# Side-chain edits in a minibinder against an FMN reductase-like protein

## The starting design

The starting design is a 67-residue minibinder with two helices, modelled against an NADPH-dependent FMN reductase-like domain-containing protein from Actinomycetota. All structures and binding effects described here are computed and would need confirming by experiment.

Target: MYPFWPIWNAQGRSARFPSVKLVSITAGAAQPSSSRRLGDLLAQSTRAALADRGCSADVEHVELHTLAGDLATALTQRQVSDALGQAQEAVLSADGVIAVTPVYNGSYSGLFKLFFDALDPRALIGRPMLLGATGGSPRHSLMVEHAMLPLFSFLKADVSPLAVFAATADWVDTAELDFRIARAADAFALRMTQARPLKELPEAAVPSYDDLLHG

Starting binder: SPFNLTPDSSPEEIRDFYDYLIFMLERLLYKLFQADIAAGGKDKKIRALIRITQRLIAIAEKAKAAV

A model of the two together, with the target as the first chain:
Amino acid sequence: MYPFWPIWNAQGRSARFPSVKLVSITAGAAQPSSSRRLGDLLAQSTRAALADRGCSADVEHVELHTLAGDLATALTQRQVSDALGQAQEAVLSADGVIAVTPVYNGSYSGLFKLFFDALDPRALIGRPMLLGATGGSPRHSLMVEHAMLPLFSFLKADVSPLAVFAATADWVDTAELDFRIARAADAFALRMTQARPLKELPEAAVPSYDDLLHG
Amino acid sequence: SPFNLTPDSSPEEIRDFYDYLIFMLERLLYKLFQADIAAGGKDKKIRALIRITQRLIAIAEKAKAAV
């Protein structure tokens, strides 16, 4: 069996791909969480779309249920724990933010709102965002338009045009959901790359689709 | 060859290899997503390749983190 790395570019071991940072914020409280599952799928599809555009991406996942007490303390006592501070710093340093909430009472969850209430109100100005939501019924899909968009518009985020809502039934046969995820992630990746310099990756370092399938 | 990993390779060289591998697998994953869309989600081989590729990425990320 021949090793792969003789095909890897001849420019040296220190060659690095342009890299961006994604933060995936999910507000689901259930274990397992549909919001976390959707956030993971959005992040992975976004990473794949960025890689096709010559950018690698590191993803940091922030599960807000682990910060519930920290958020309450930050808002009532102005005391930011190390864990909450790290999540806030991840947003401040992110090139793109994926934010997913369950639908609770026709709106985003309380944990979702608490995180953004605890965040510097300027943290999202011009920051590319991809929005997602999960719920029991597809009739709640308008929650994104009625609650999430006004929130992030007020915060002046650069909200990507294709949000994803996943109803419970969408998880039974995911082909249609997967299509919406792929479209949304592709639009979001494009938006992210328009705010950064173009690809610096050597072309010869990247094997083709055919090379990987025939290998 | 500048990308020849040995037992004596530095942690940075090993992380660079995993970064390259992950990047290439993610490019493959994107093309598989496009093929899956074109097949209307009905090609079981494409969907299996997606899951295998996702698993390989997760394994490579875990291996990188352990360096």

The binder's first helix supplies most of the interface. Its F23 lies against target F17, A51 and G54 to S56, while its L29, Y30 and F33 cover a helical stretch of the target from Q44 to D52. Binder I37 meets target F179, and binder E26 and E61 both form salt bridges with target R47. From the second helix, the binder's own R47 pairs with target D178, and its Q54 hydrogen-bonds to target Q44.

## E26->F

Compared with the starting design, E26->F is predicted to bind far worse. The glutamate in the first helix rests against target R47 and pairs with its charge, which phenylalanine cannot do. The variant yields no reliable pose, so the ring's contacts are unknown, and the edit is set aside.

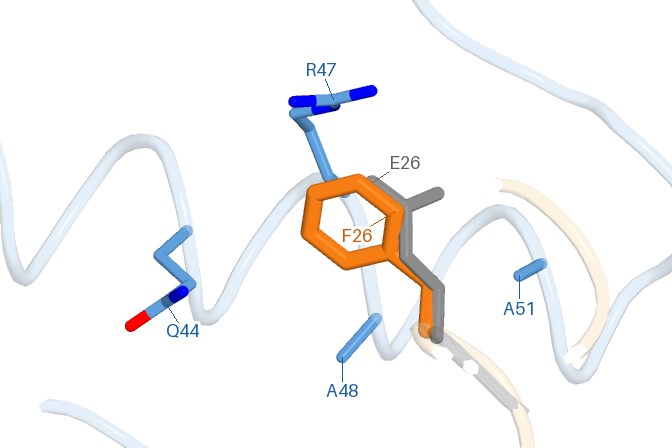
Binder E26->F, laid onto the earlier design's pose near target Q44, R47, A48 and A51, with the old side chain gray, the new one orange and target residues blue. Here and below, any dashes link polar atoms that lie close in one sampled model; the text goes by what most predictions agree on, which may be fewer bonds.

## Q54->R

For Q54->R, we would expect much stronger binding than for the starting design. Like glutamine, the arginine in the second helix touches target Q44 and hydrogen-bonds to it. The pose shifts, ending an unfavorable approach between binder D36 and target D178 but also breaking the hydrogen bond from binder R47 to target T174. The longer, positive side chain may allow a better overall fit, although its own contacts do not explain the gain. The edit is carried forward.

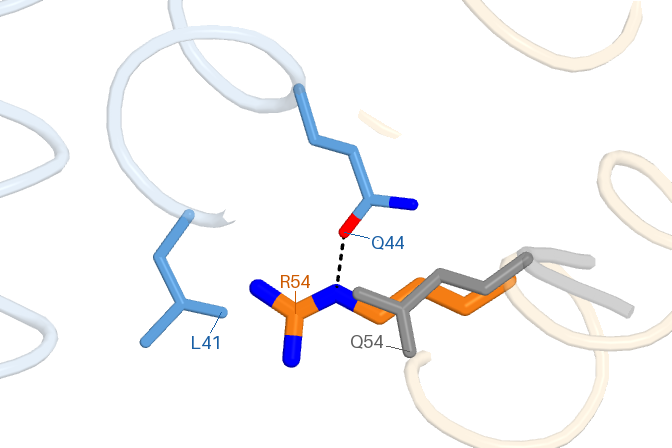
Binder Q54->R with target L41 and Q44.

## I37->M

With I37->M, the modelled interaction is reinforced. Isoleucine at this position in the first helix reaches only target F179, whereas methionine also reaches A182 and R183. Its longer, unbranched side chain probably spreads more easily along the target helix. This variant becomes the best design so far.

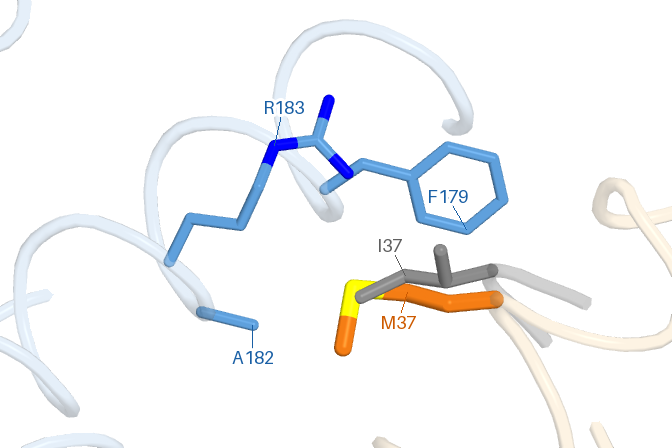
Binder I37->M with target F179, A182 and R183.

## P2->L

Predicted affinity is essentially unaltered by P2->L. In the binder's N-terminal loop, proline grazes target W5 and leucine grazes W8, so neither buries much surface. A backbone hydrogen bond between binder S1 and target G215 disappears at no apparent cost. Proline stays.

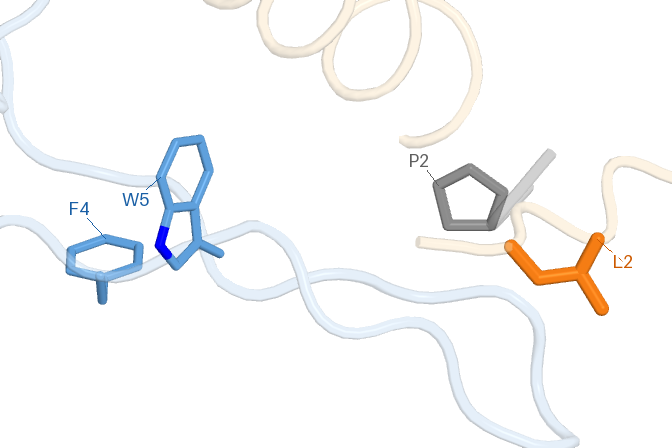
Binder P2->L with target F4 and W5.

## L32->A

The calculation for L32->A suggests far poorer binding. Neither residue at this first-helix position keeps a lasting contact with the target, yet the pose shifts. Binder R54 gains a salt bridge with target D178, while binder Y20 leaves target F17 and the S1 backbone bond is lost. Leucine may support the binder's own fold and so position the interface indirectly. It is retained.

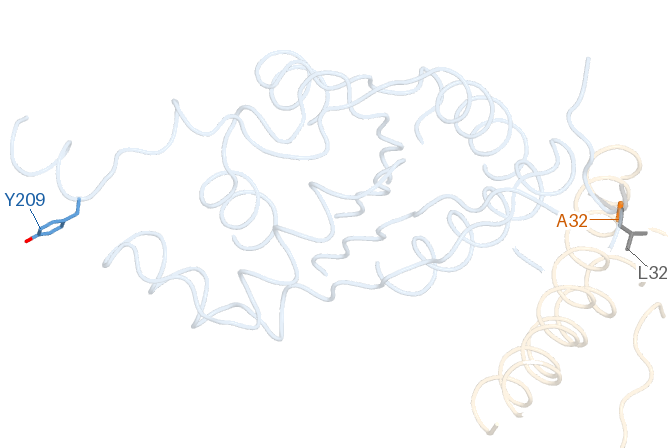
Binder L32->A with target Y209.

## S1->D

Against the best design so far, S1->D is predicted to be roughly equivalent. The terminal serine's backbone bond to target G215 goes, aspartate finds no stable partner, and binder F3 picks up target W5. That bond again seems dispensable, and the edit is not adopted.

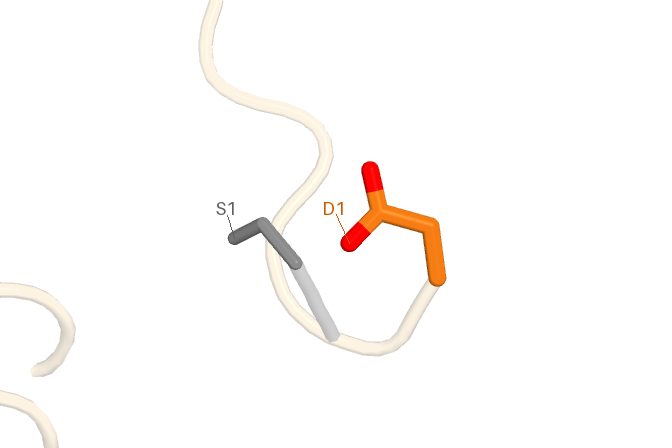
Binder S1->D, with the old binder laid onto the new pose and no target residue close enough to be drawn.

## L28->F

We would expect L28->F to bind on a par with the best design so far. Leucine in the first helix only brushes target Y209, and the larger ring makes no persistent contact. Binder S1, Y20 and L29 lose their contacts with target G215, F17 and A48, respectively. The extra bulk brings no evident benefit, so leucine remains.

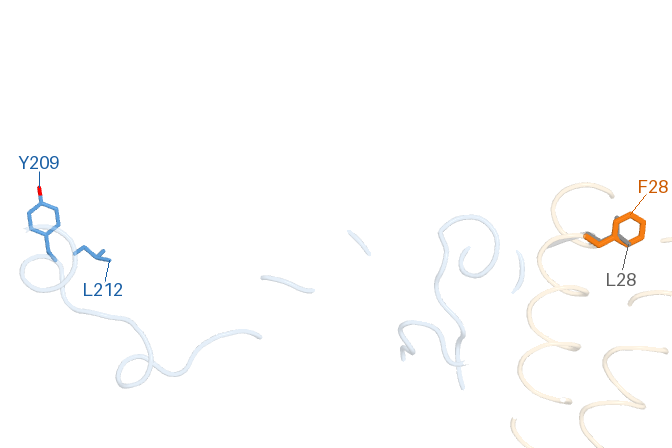
Binder L28->F with target Y209 and L212.

## I52->V

I52->V leaves the computed interaction largely undisturbed. Neither side chain engages the target consistently from this second-helix position, and only the S1 backbone bond is lost. Removing one methylene group appears tolerable here, but the edit is not kept.

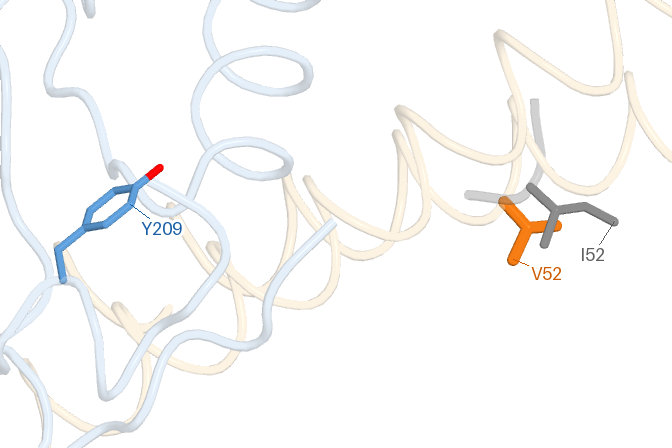
Binder I52->V with target Y209.

## E61->Y

Under E61->Y, predicted affinity stays about the same. The salt bridge from the second helix to target R47 becomes a hydrogen bond to the same residue, which may compensate in this design. Glutamate is retained.

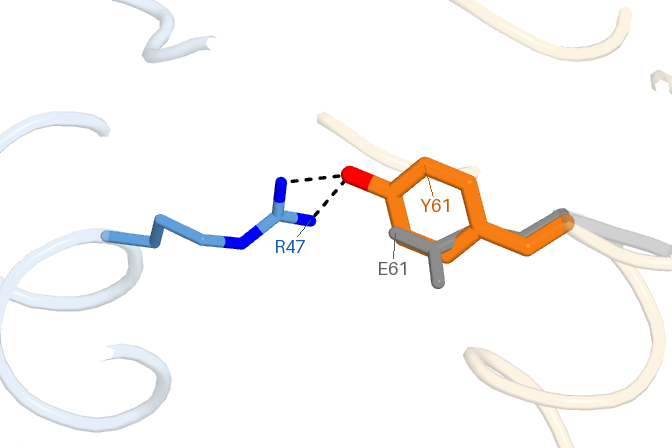
Binder E61->Y with target R47.

## G41->A

Modelling G41->A points to much weaker binding. This loop glycine lightly touches target A175 and F179, while alanine brushes only A175. Binder R54 gains a salt bridge to target D178, and the Y20 contact with target F17 and the S1 backbone bond both go. These changes do not clearly account for so large a drop. Glycine stays.

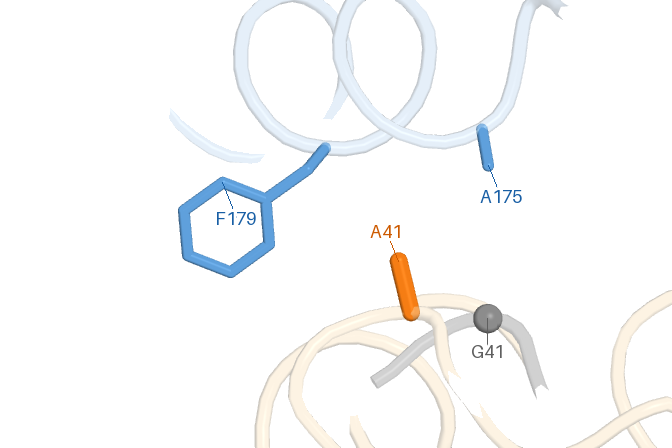
Binder G41->A with target A175 and F179.

## K31->R

Relative to the best design so far, K31->R is predicted to make little difference. Lysine in the first helix forms a salt bridge with target D52, whereas arginine, despite its equal charge, holds no regular contact. The S1 backbone bond also goes. The salt bridge seems to contribute little, and the edit is dropped.

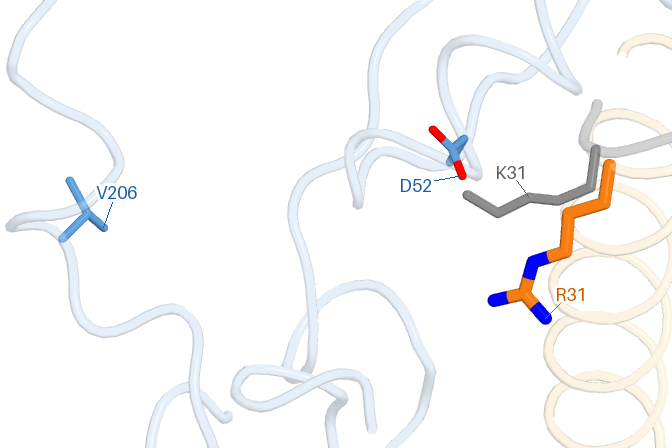
Binder K31->R with target D52 and V206.

## E26->F alongside R54 and M37

For E26->F in the best design so far, we would expect stronger binding. The pose shifts and the S1 backbone bond is lost. The ring gives up the salt bridge with target R47 but lies across Q44, R47 and A48, where alanine and the carbon portions of the longer side chains plausibly offer a nonpolar bed.

The same edit fares far worse in the starting design, so its predicted benefit appears to depend on binder R54, M37 or both. It is now carried forward.

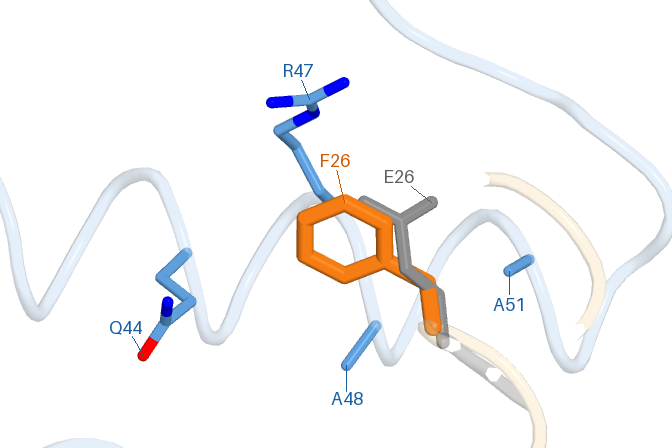
Binder E26->F with target Q44, R47, A48 and A51.

## G41->M

With G41->M, the modelled interaction is about as strong as before. Where the loop glycine skims target A175 and F179, methionine settles against both and against D178. Binder M24 and R27 gain contact with target W5. The repulsion between binder D36 and target D178 and the bond from binder R47 to target T174, both present again in the best design so far, disappear.

Methionine's added contact might offset a cost of replacing glycine that alanine cannot, although the two edits are made in different backgrounds. Glycine is kept.

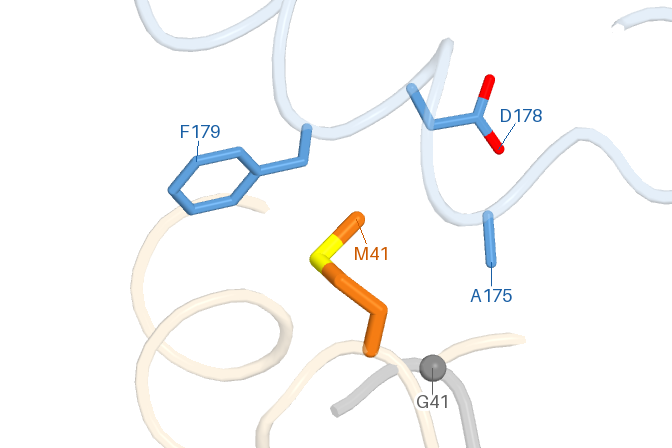
Binder G41->M with target A175, D178 and F179.

## R27->K

Predicted affinity is severely compromised by R27->K. Both side chains carry a positive charge and rest against target A51 from the first helix, so the contacts leave the loss unexplained. Arginine remains.

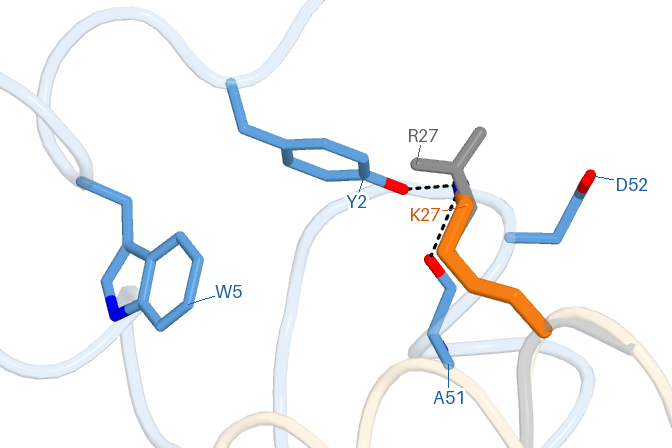
Binder R27->K with target Y2, W5, A51 and D52.

## E61->Q

The calculation for E61->Q indicates far poorer binding, and no dependable pose emerges. Glutamine keeps glutamate's shape but lacks the charge that pairs with target R47. Since neutral tyrosine is tolerated earlier, charge alone is an incomplete explanation. This salt bridge may matter more once binder E26 no longer supplies another. The edit is rejected.

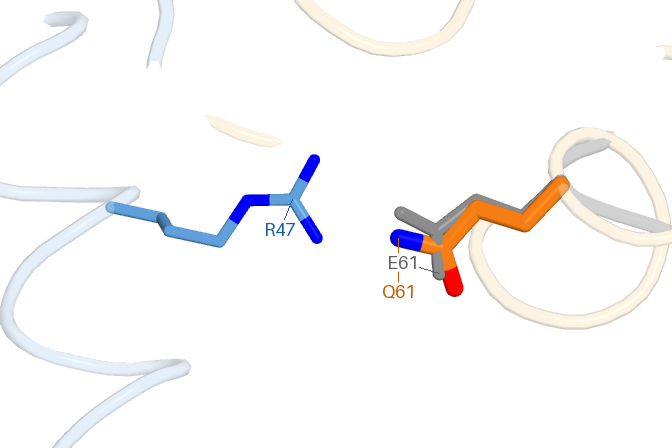
Binder E61->Q, laid onto the earlier design's pose near target R47.

## The final design

The best design overall combines Q54->R, I37->M and E26->F. It is predicted to bind far better than the start, with a confidently modelled interface.

Final binder: SPFNLTPDSSPEEIRDFYDYLIFMLFRLLYKLFQADMAAGGKDKKIRALIRITRRLIAIAEKAKAAV

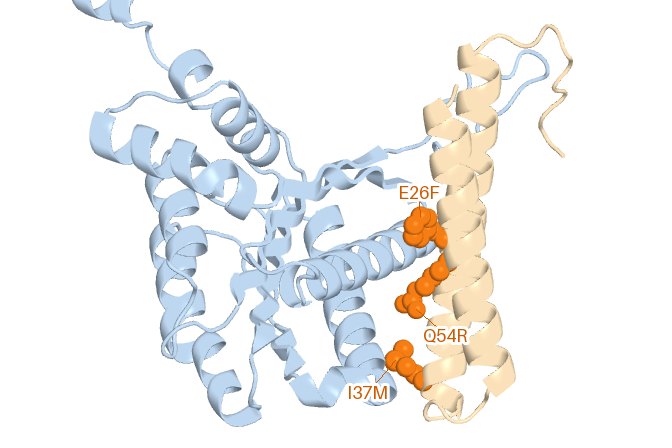
The final complex, with the target pale blue, the binder pale orange and the side chains that differ from the start as orange spheres.

## What this target wants from a binder

The predictions favor a first helix that presents large nonpolar side chains to the target's alanine-rich surface around A48, A49 and A51. Binder F23, F26, L29, Y30 and F33 form this face, with Y30 also hydrogen-bonding to target D186. On one side, binder F3 and Y20 meet target W8. On the other, flexible M37 covers target F179 and A182. Of these positions, only 26 and 37 are tested by edits, and phenylalanine at 26 is favored only with R54 and M37 already present.

Around this face, the models favor binder R54 against target Q44 and binder R27 against target A51. They also retain binder R47 paired with target D178, and binder E61 paired with target R47.

The edits to avoid are alanine at binder positions 32 and 41, lysine at 27 and, at least alongside F26, glutamine at 61. Those tried at 1, 2, 28, 31 and 52 offer no clear predicted gain. Neither chemical similarity nor a lack of direct contact guarantees that an edit is harmless, and each needs judging in the design that will carry it.